# Side-chain replacements in a nanobody against a nonstructural protein

The target, a nonstructural protein or one domain of it: MSLELKVGQVWRAKRPAAAGSFLCPMINDRQIIWIDSFGSEIQYDSPSVAPGRKYPKVTREAFEKWAGREVKSELPPGGEWARWNDQDRSQNK

The starting nanobody, numbered sequentially like the target: DVQLQESGGGLVQAGGSLRLSCAASGSISSLGKMGWWRQAPGKEREFVARIYFNGFKTLADSVKGRFTISIDSAENTLALQMNRLKPEDTAVYYCFAGGFSGYWGQGTQVTVSS

Modelled complex:
Amino acid sequence: MSLELKVGQVWRAKRPAAAGSFLCPMINDRQIIWIDSFGSEIQYDSPSVAPGRKYPKVTREAFEKWAGREVKSELPPGGEWARWNDQDRSQNK
Amino acid sequence: DVQLQESGGGLVQAGGSLRLSCAASGSISSLGKMGWWRQAPGKEREFVARIYFNGFKTLADSVKGRFTISIDSAENTLALQMNRLKPEDTAVYYCFAGGFSGYWGQGTQVTVSS
Repeated sequence: MSLELKVGQVWRAKRPAAAGSFLCPMINDRQIIWIDSFGSEIQYDSPSVAPGRKYPKVTREAFEKWAGREVKSELPPGGEWARWNDQDRSQNK
Repeated sequence: DVQLQESGGGLVQAGGSLRLSCAASGSISSLGKMGWWRQAPGKEREFVARIYFNGFKTLADSVKGRFTISIDSAENTLALQMNRLKPEDTAVYYCFAGGFSGYWGQGTQVTVSS
């Protein structure tokens, strides 16, 4: 069963990984920024995309194989990406 | 190497409007995205809005419907139109490009009086 993918969604991997700076590592989530008109390619942004680099494009099949769950509602309201381990700290307030 | 310079900040009464601009000295299309963050005294930096050069935009829930983000590719500038301003919008507004480890401006003060 294919996922219902839409521009603007933020997806977390089945096996989450860290990315970003050593001092403030982020969860390497992917925000979908473009889907082609046939729905066969997904372009995304993530903390691992460095300034000046092209945004990755992958096949829909590869994206769905990687994607675990949609997490946009869990992101910090004043933040861009979830921090590595911030979910545990936020939940334990 | 990109340099960002904000302008358009100032003092405005609640309910008023301001338009912030951010001029870039380099190619901003190669960076892929630009946006605004803000920081009030004693608070953490807060995301306001970003725009990708493919046209996709994200705004913080607290500013949706009041703020509009746009890029003028001919002038190589980013704009933030801020309407129906509230005292809680008072902050230094920072322009950014390229992501967390990208480029940041020095900030422009926005003060909203009641």

All structures and binding outcomes here are computed, and none has been measured.

## 1. G32L

With G32L in CDR1, the nanobody is predicted to bind worse than the starting design, which serves as the baseline. The original glycine only grazes target Y55, and the leucine variant has no reliably modelled binding position. Glycine may allow a useful loop shape, but so slight a contact does not explain the loss.

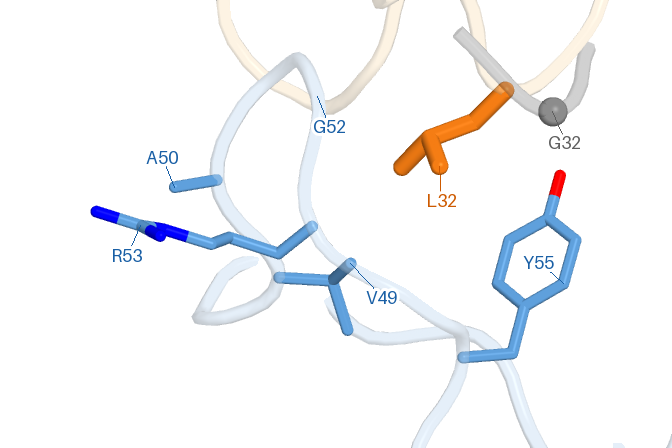
Binder G32L near target V49, R53 and Y55, with the old side chain gray, the new one orange and target residues blue. These views use one predicted model apiece and draw its polar contacts as dashes; only those that persist from model to model count as bonds in the text.

## 2. G32F and Y52I

Pairing G32F in CDR1 with Y52I in CDR2 is computed to be unfavorable. In the baseline, binder Y52 rests against target I33, D45 and Y55 and hydrogen-bonds to D45. Isoleucine keeps the hydrophobic character without the ring or hydroxyl, while phenylalanine adds bulk where glycine skims Y55. The variant's placement is uncertain, and either replacement could be responsible.

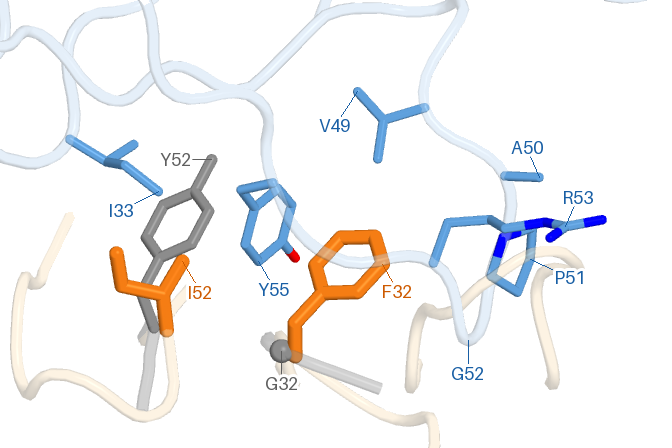
Binder Y52I and G32F, superimposed on the baseline pose, near target I33, V49, P51 and Y55.

## 3. K33R and Y52T

The variant carrying K33R in CDR1 and Y52T comes out behind in the prediction. Binder K33 forms salt bridges with target D45 and E80, along with a backbone hydrogen bond to Y55. Arginine preserves the charge in a broader group, and threonine offers a hydroxyl with far less reach than tyrosine. No dependable arrangement emerges, and the effects of the replacements cannot be separated.

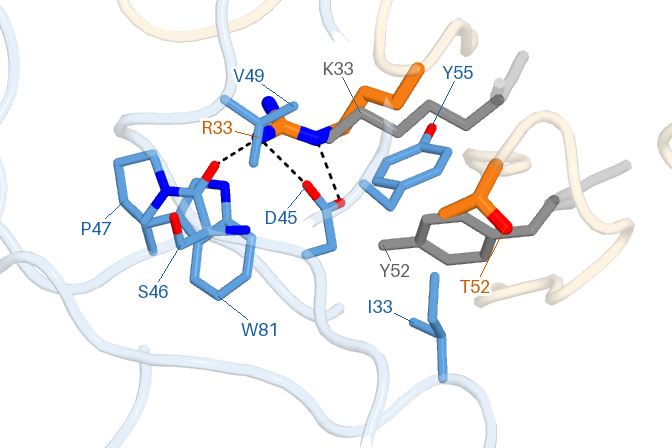
Binder K33R and Y52T with target I33, D45, Y55 and W81.

## 4. K33M

Predicted affinity decreases with K33M, and the model cannot place the nanobody with any certainty. Methionine is long and flexible like lysine but has no charge to offer target D45 and E80. This near match in shape suggests that the charge is what matters here.

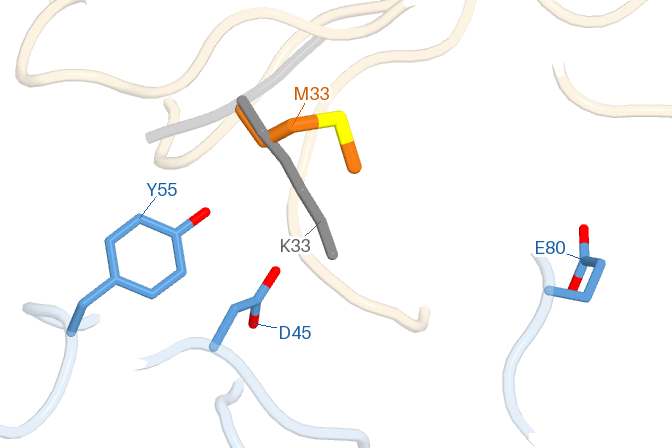
Binder K33M beside target D45, Y55 and E80.

## 5. K33P

K33P is predicted to be harmful, leaving the binding geometry unresolved. Proline cannot pair with target D45 or E80. It also restricts the backbone and lacks an amide hydrogen, so a disturbed CDR1 may compound the loss of charge.

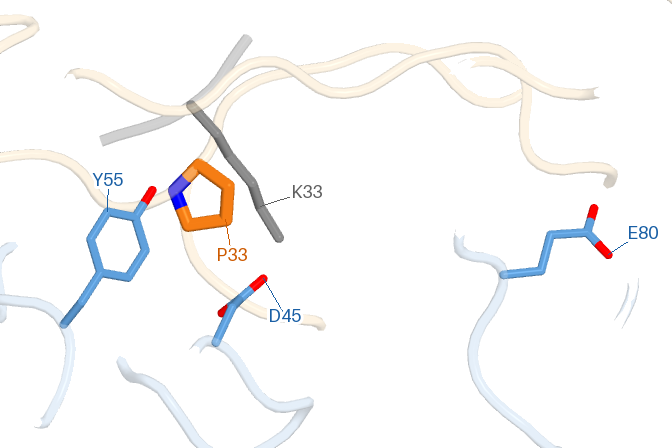
Binder K33P with target D45, Y55 and E80.

## 6. Y52G

On its own, Y52G is predicted to bind worse, with no well-defined complex. Glycine removes both the ring lying against target I33 and Y55 and the hydroxyl available to D45. The tyrosine probably helps seat CDR2, although this variant cannot show which of its parts matters more.

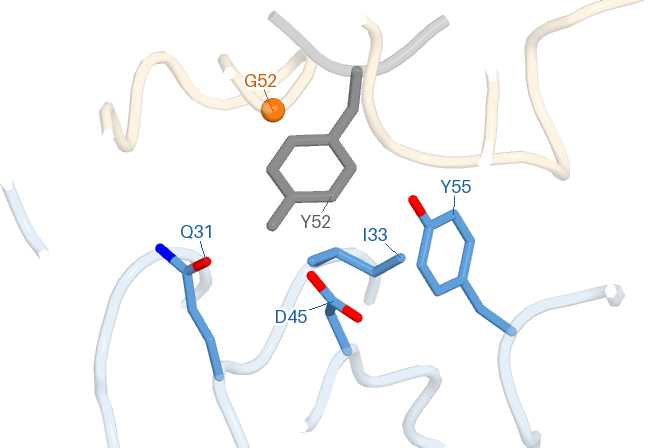
Binder Y52G near target Q31, I33, D45 and Y55.

## 7. R50Q

R50Q, in CDR2, comes out behind the baseline in the prediction. Binder R50 donates a hydrogen bond to target Q31 and forms a salt bridge with E80. Glutamine can still hydrogen-bond, but it is shorter and neutral, and the variant finds no convincing fit. Polarity without positive charge seems insufficient beside E80.

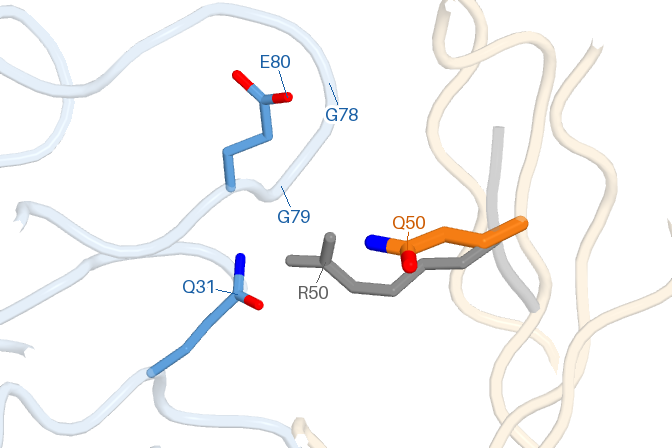
Binder R50Q with target Q31, G78, G79 and E80.

## 8. F56H

Replacing binder F56 in CDR2 with histidine, F56H, is computed to be unfavorable. The phenyl ring covers a largely nonpolar patch formed by target V7, G8 and I33. The variant's contacts cannot be assigned reliably, but a smaller, more polar ring is plausibly a poorer partner for this surface.

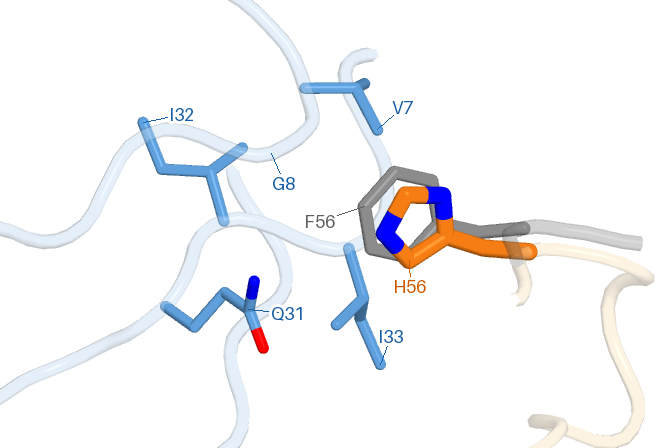
Binder F56H beside target V7, G8, Q31 and I33.

## 9. F56I

With F56I, predicted affinity decreases and the nanobody's position is again in doubt. Isoleucine is hydrophobic, but its compact, branched shape differs from a flat ring. Taken with F56H, this suggests that the patch at target V7, G8 and I33 needs a broad face as well as a nonpolar one.

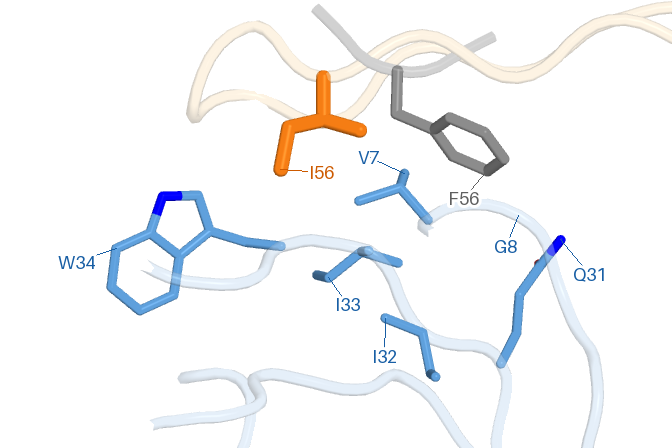
Binder F56I near target V7, G8, I33 and W34.

## 10. G102W

In CDR3, G102W is predicted to be harmful. The baseline glycine makes only glancing contact with target P51. Tryptophan could in principle stack against a proline ring, but no trustworthy complex is obtained, and the contacts leave the cause open.

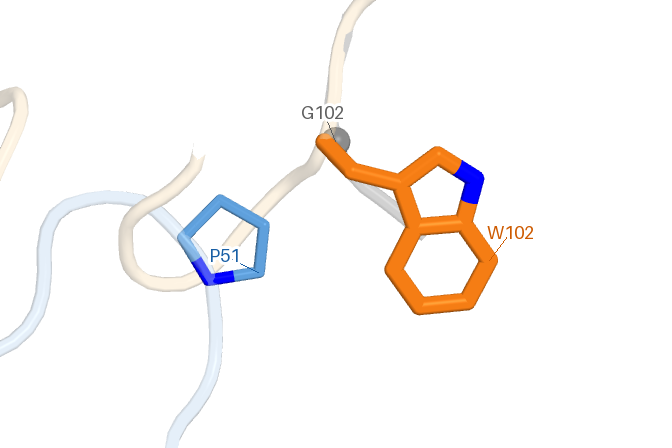
Binder G102W, overlaid on the baseline pose, near target P51.

## 11. S101R and G102N

The CDR3 variant with S101R and G102N is predicted to bind worse. Both original residues just brush target P51, whose ring offers no charged partner for arginine and little to a polar amide. That mismatch may contribute, but the variant does not settle into a clear position, and neither replacement can be singled out.

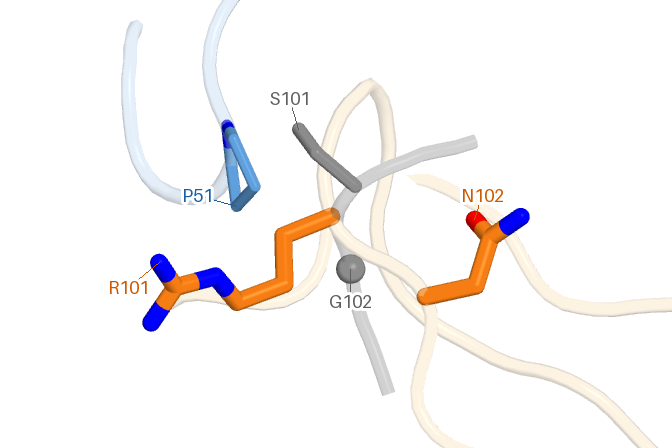
Binder S101R and G102N near target P51.

## 12. R50K

Predicted affinity increases greatly with R50K, and this variant becomes the baseline. Lysine keeps the hydrogen bond to target Q31 and the salt bridge with E80, and it now also lies closely against E80.

The nanobody shifts on the target, changing its framework contacts. Binder E44 gains a salt bridge with target R83, binder E46 meets target G78, and binder F47 settles against target E80, while binder W37 loses contact with target G79. Unlike glutamine, lysine retains the positive charge, and its slimmer tip may permit a fit that arginine hinders.

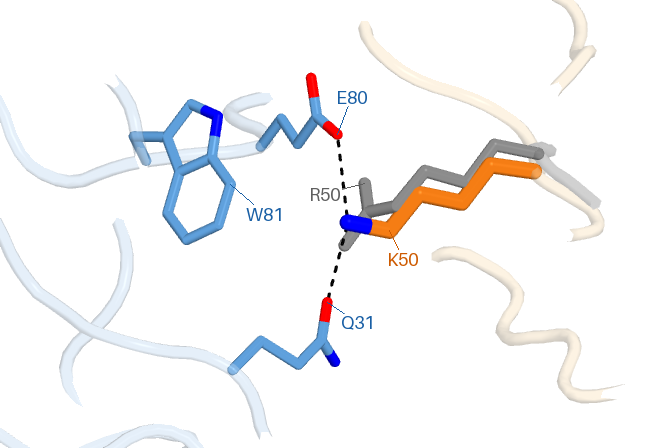
Binder R50K with target Q31, E80 and W81.

## 13. K33L

Made on the new baseline, K33L is predicted to bind far worse. Binder K33 still pairs with target D45 and E80 after the shift, and with leucine no credible binding mode remains. As with methionine, a nonpolar side chain apparently cannot stand in for a cation between these carboxylates.

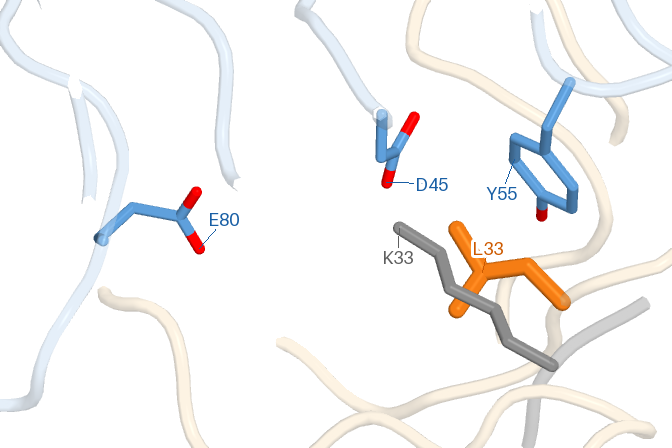
Binder K33L beside target D45, Y55 and E80.

## 14. G32L and S101W

Combining G32L with S101W is computed to be unfavorable relative to the R50K baseline. This time binder L32 makes definite contact with target Y55, so a leucine can be accommodated. Binder W101 only skims target P51 and G52, gaining little for its size. The contacts do not account for the decline, and although G32L fares poorly alone on the starting design, either replacement may contribute here.

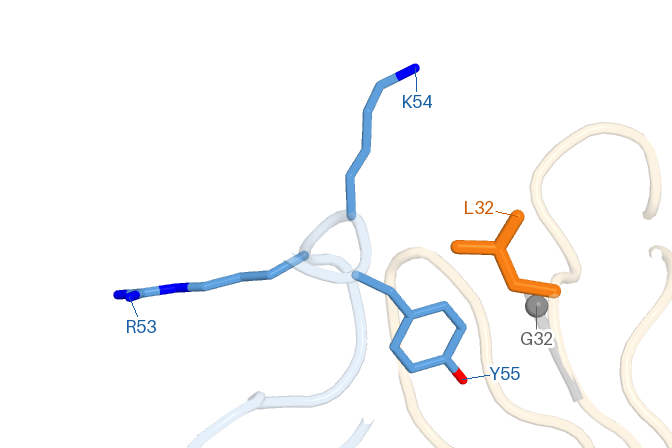
Binder G32L with target R53, K54 and Y55.

## 15. G102F

G102F is predicted to be harmless, coming out about level with the baseline, and is not carried forward. The phenyl ring rests on target P51, which glycine hardly reaches, yet the added contact brings no computed advantage. Because G102W belongs to the earlier baseline, the difference between these aromatic variants cannot be assigned to ring size alone.

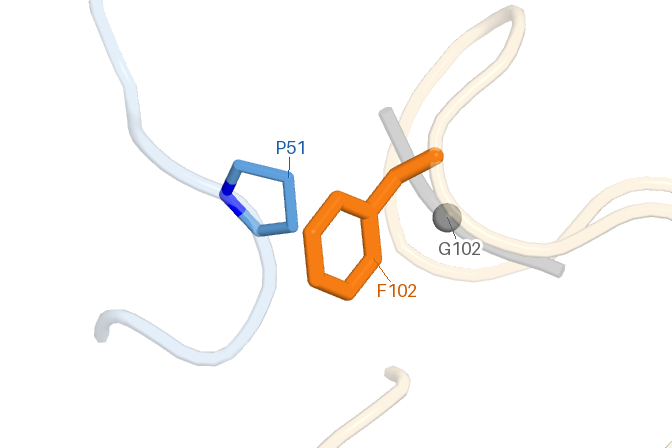
Binder G102F beside target P51.

## 16. F53Y and F100P

With F53Y in CDR2 and F100P in CDR3, the variant comes out ahead in the prediction, and both replacements are kept. Binder F53 has no consistent target contact, whereas Y53 hydrogen-bonds to target Q43 and lies against Y55. In CDR3, binder F100 contacts target G20, while P100 meets target P47 instead. The new hydroxyl may secure CDR2 and the proline may stiffen CDR3, but neither is tested alone, so the gain belongs to the pair.

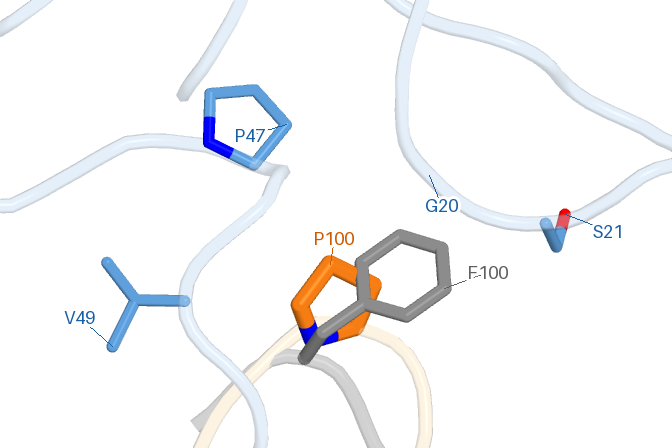
Binder F100P with target G20, S21, P47 and V49.

## What the target asks of a binder

The best design overall carries R50K, F53Y and F100P: DVQLQESGGGLVQAGGSLRLSCAASGSISSLGKMGWWRQAPGKEREFVAKIYYNGFKTLADSVKGRFTISIDSAENTLALQMNRLKPEDTAVYYCFAGGPSGYWGQGTQVTVSS

It is predicted to bind far better than the starting nanobody, though its modelled interface is only moderately certain.

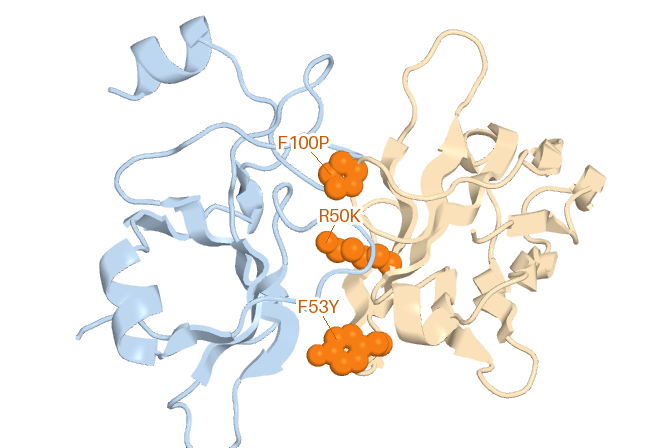
The final complex, with the target pale blue, the binder pale orange and side chains that differ from the start as orange spheres.

The predictions favor positive charge facing the target's acidic residues. Binder K33 pairs with target D45 and E80, and binder K50 engages target Q31 and E80. Every neutral replacement tried at these positions lowers predicted affinity. Lysine is strongly preferred to arginine at position 50, while arginine at position 33 is never tested alone.

Beside these charges, the predictions favor aromatic side chains in CDR2: binder Y52 against target I33, D45 and Y55, and binder F56 over target V7, G8, Q31 and I33. Binder Y53, reaching target Q43, and binder P100, against target P47, are favored as a pair.

Other modelled contacts are not probed by replacement. Binder N54 hydrogen-bonds to the backbone of target I33, and framework residues W37, E44, E46 and F47 meet the target loop at G78, G79, E80 and R83. Binder K64 lies near target K72, a possible repulsion.

The predictions argue against removing either lysine's charge at binder positions 33 and 50, or shrinking the side chains at 52 and 56. No variant with added bulk at binder positions 32, 101 or 102 improves predicted binding, even when it makes a new contact.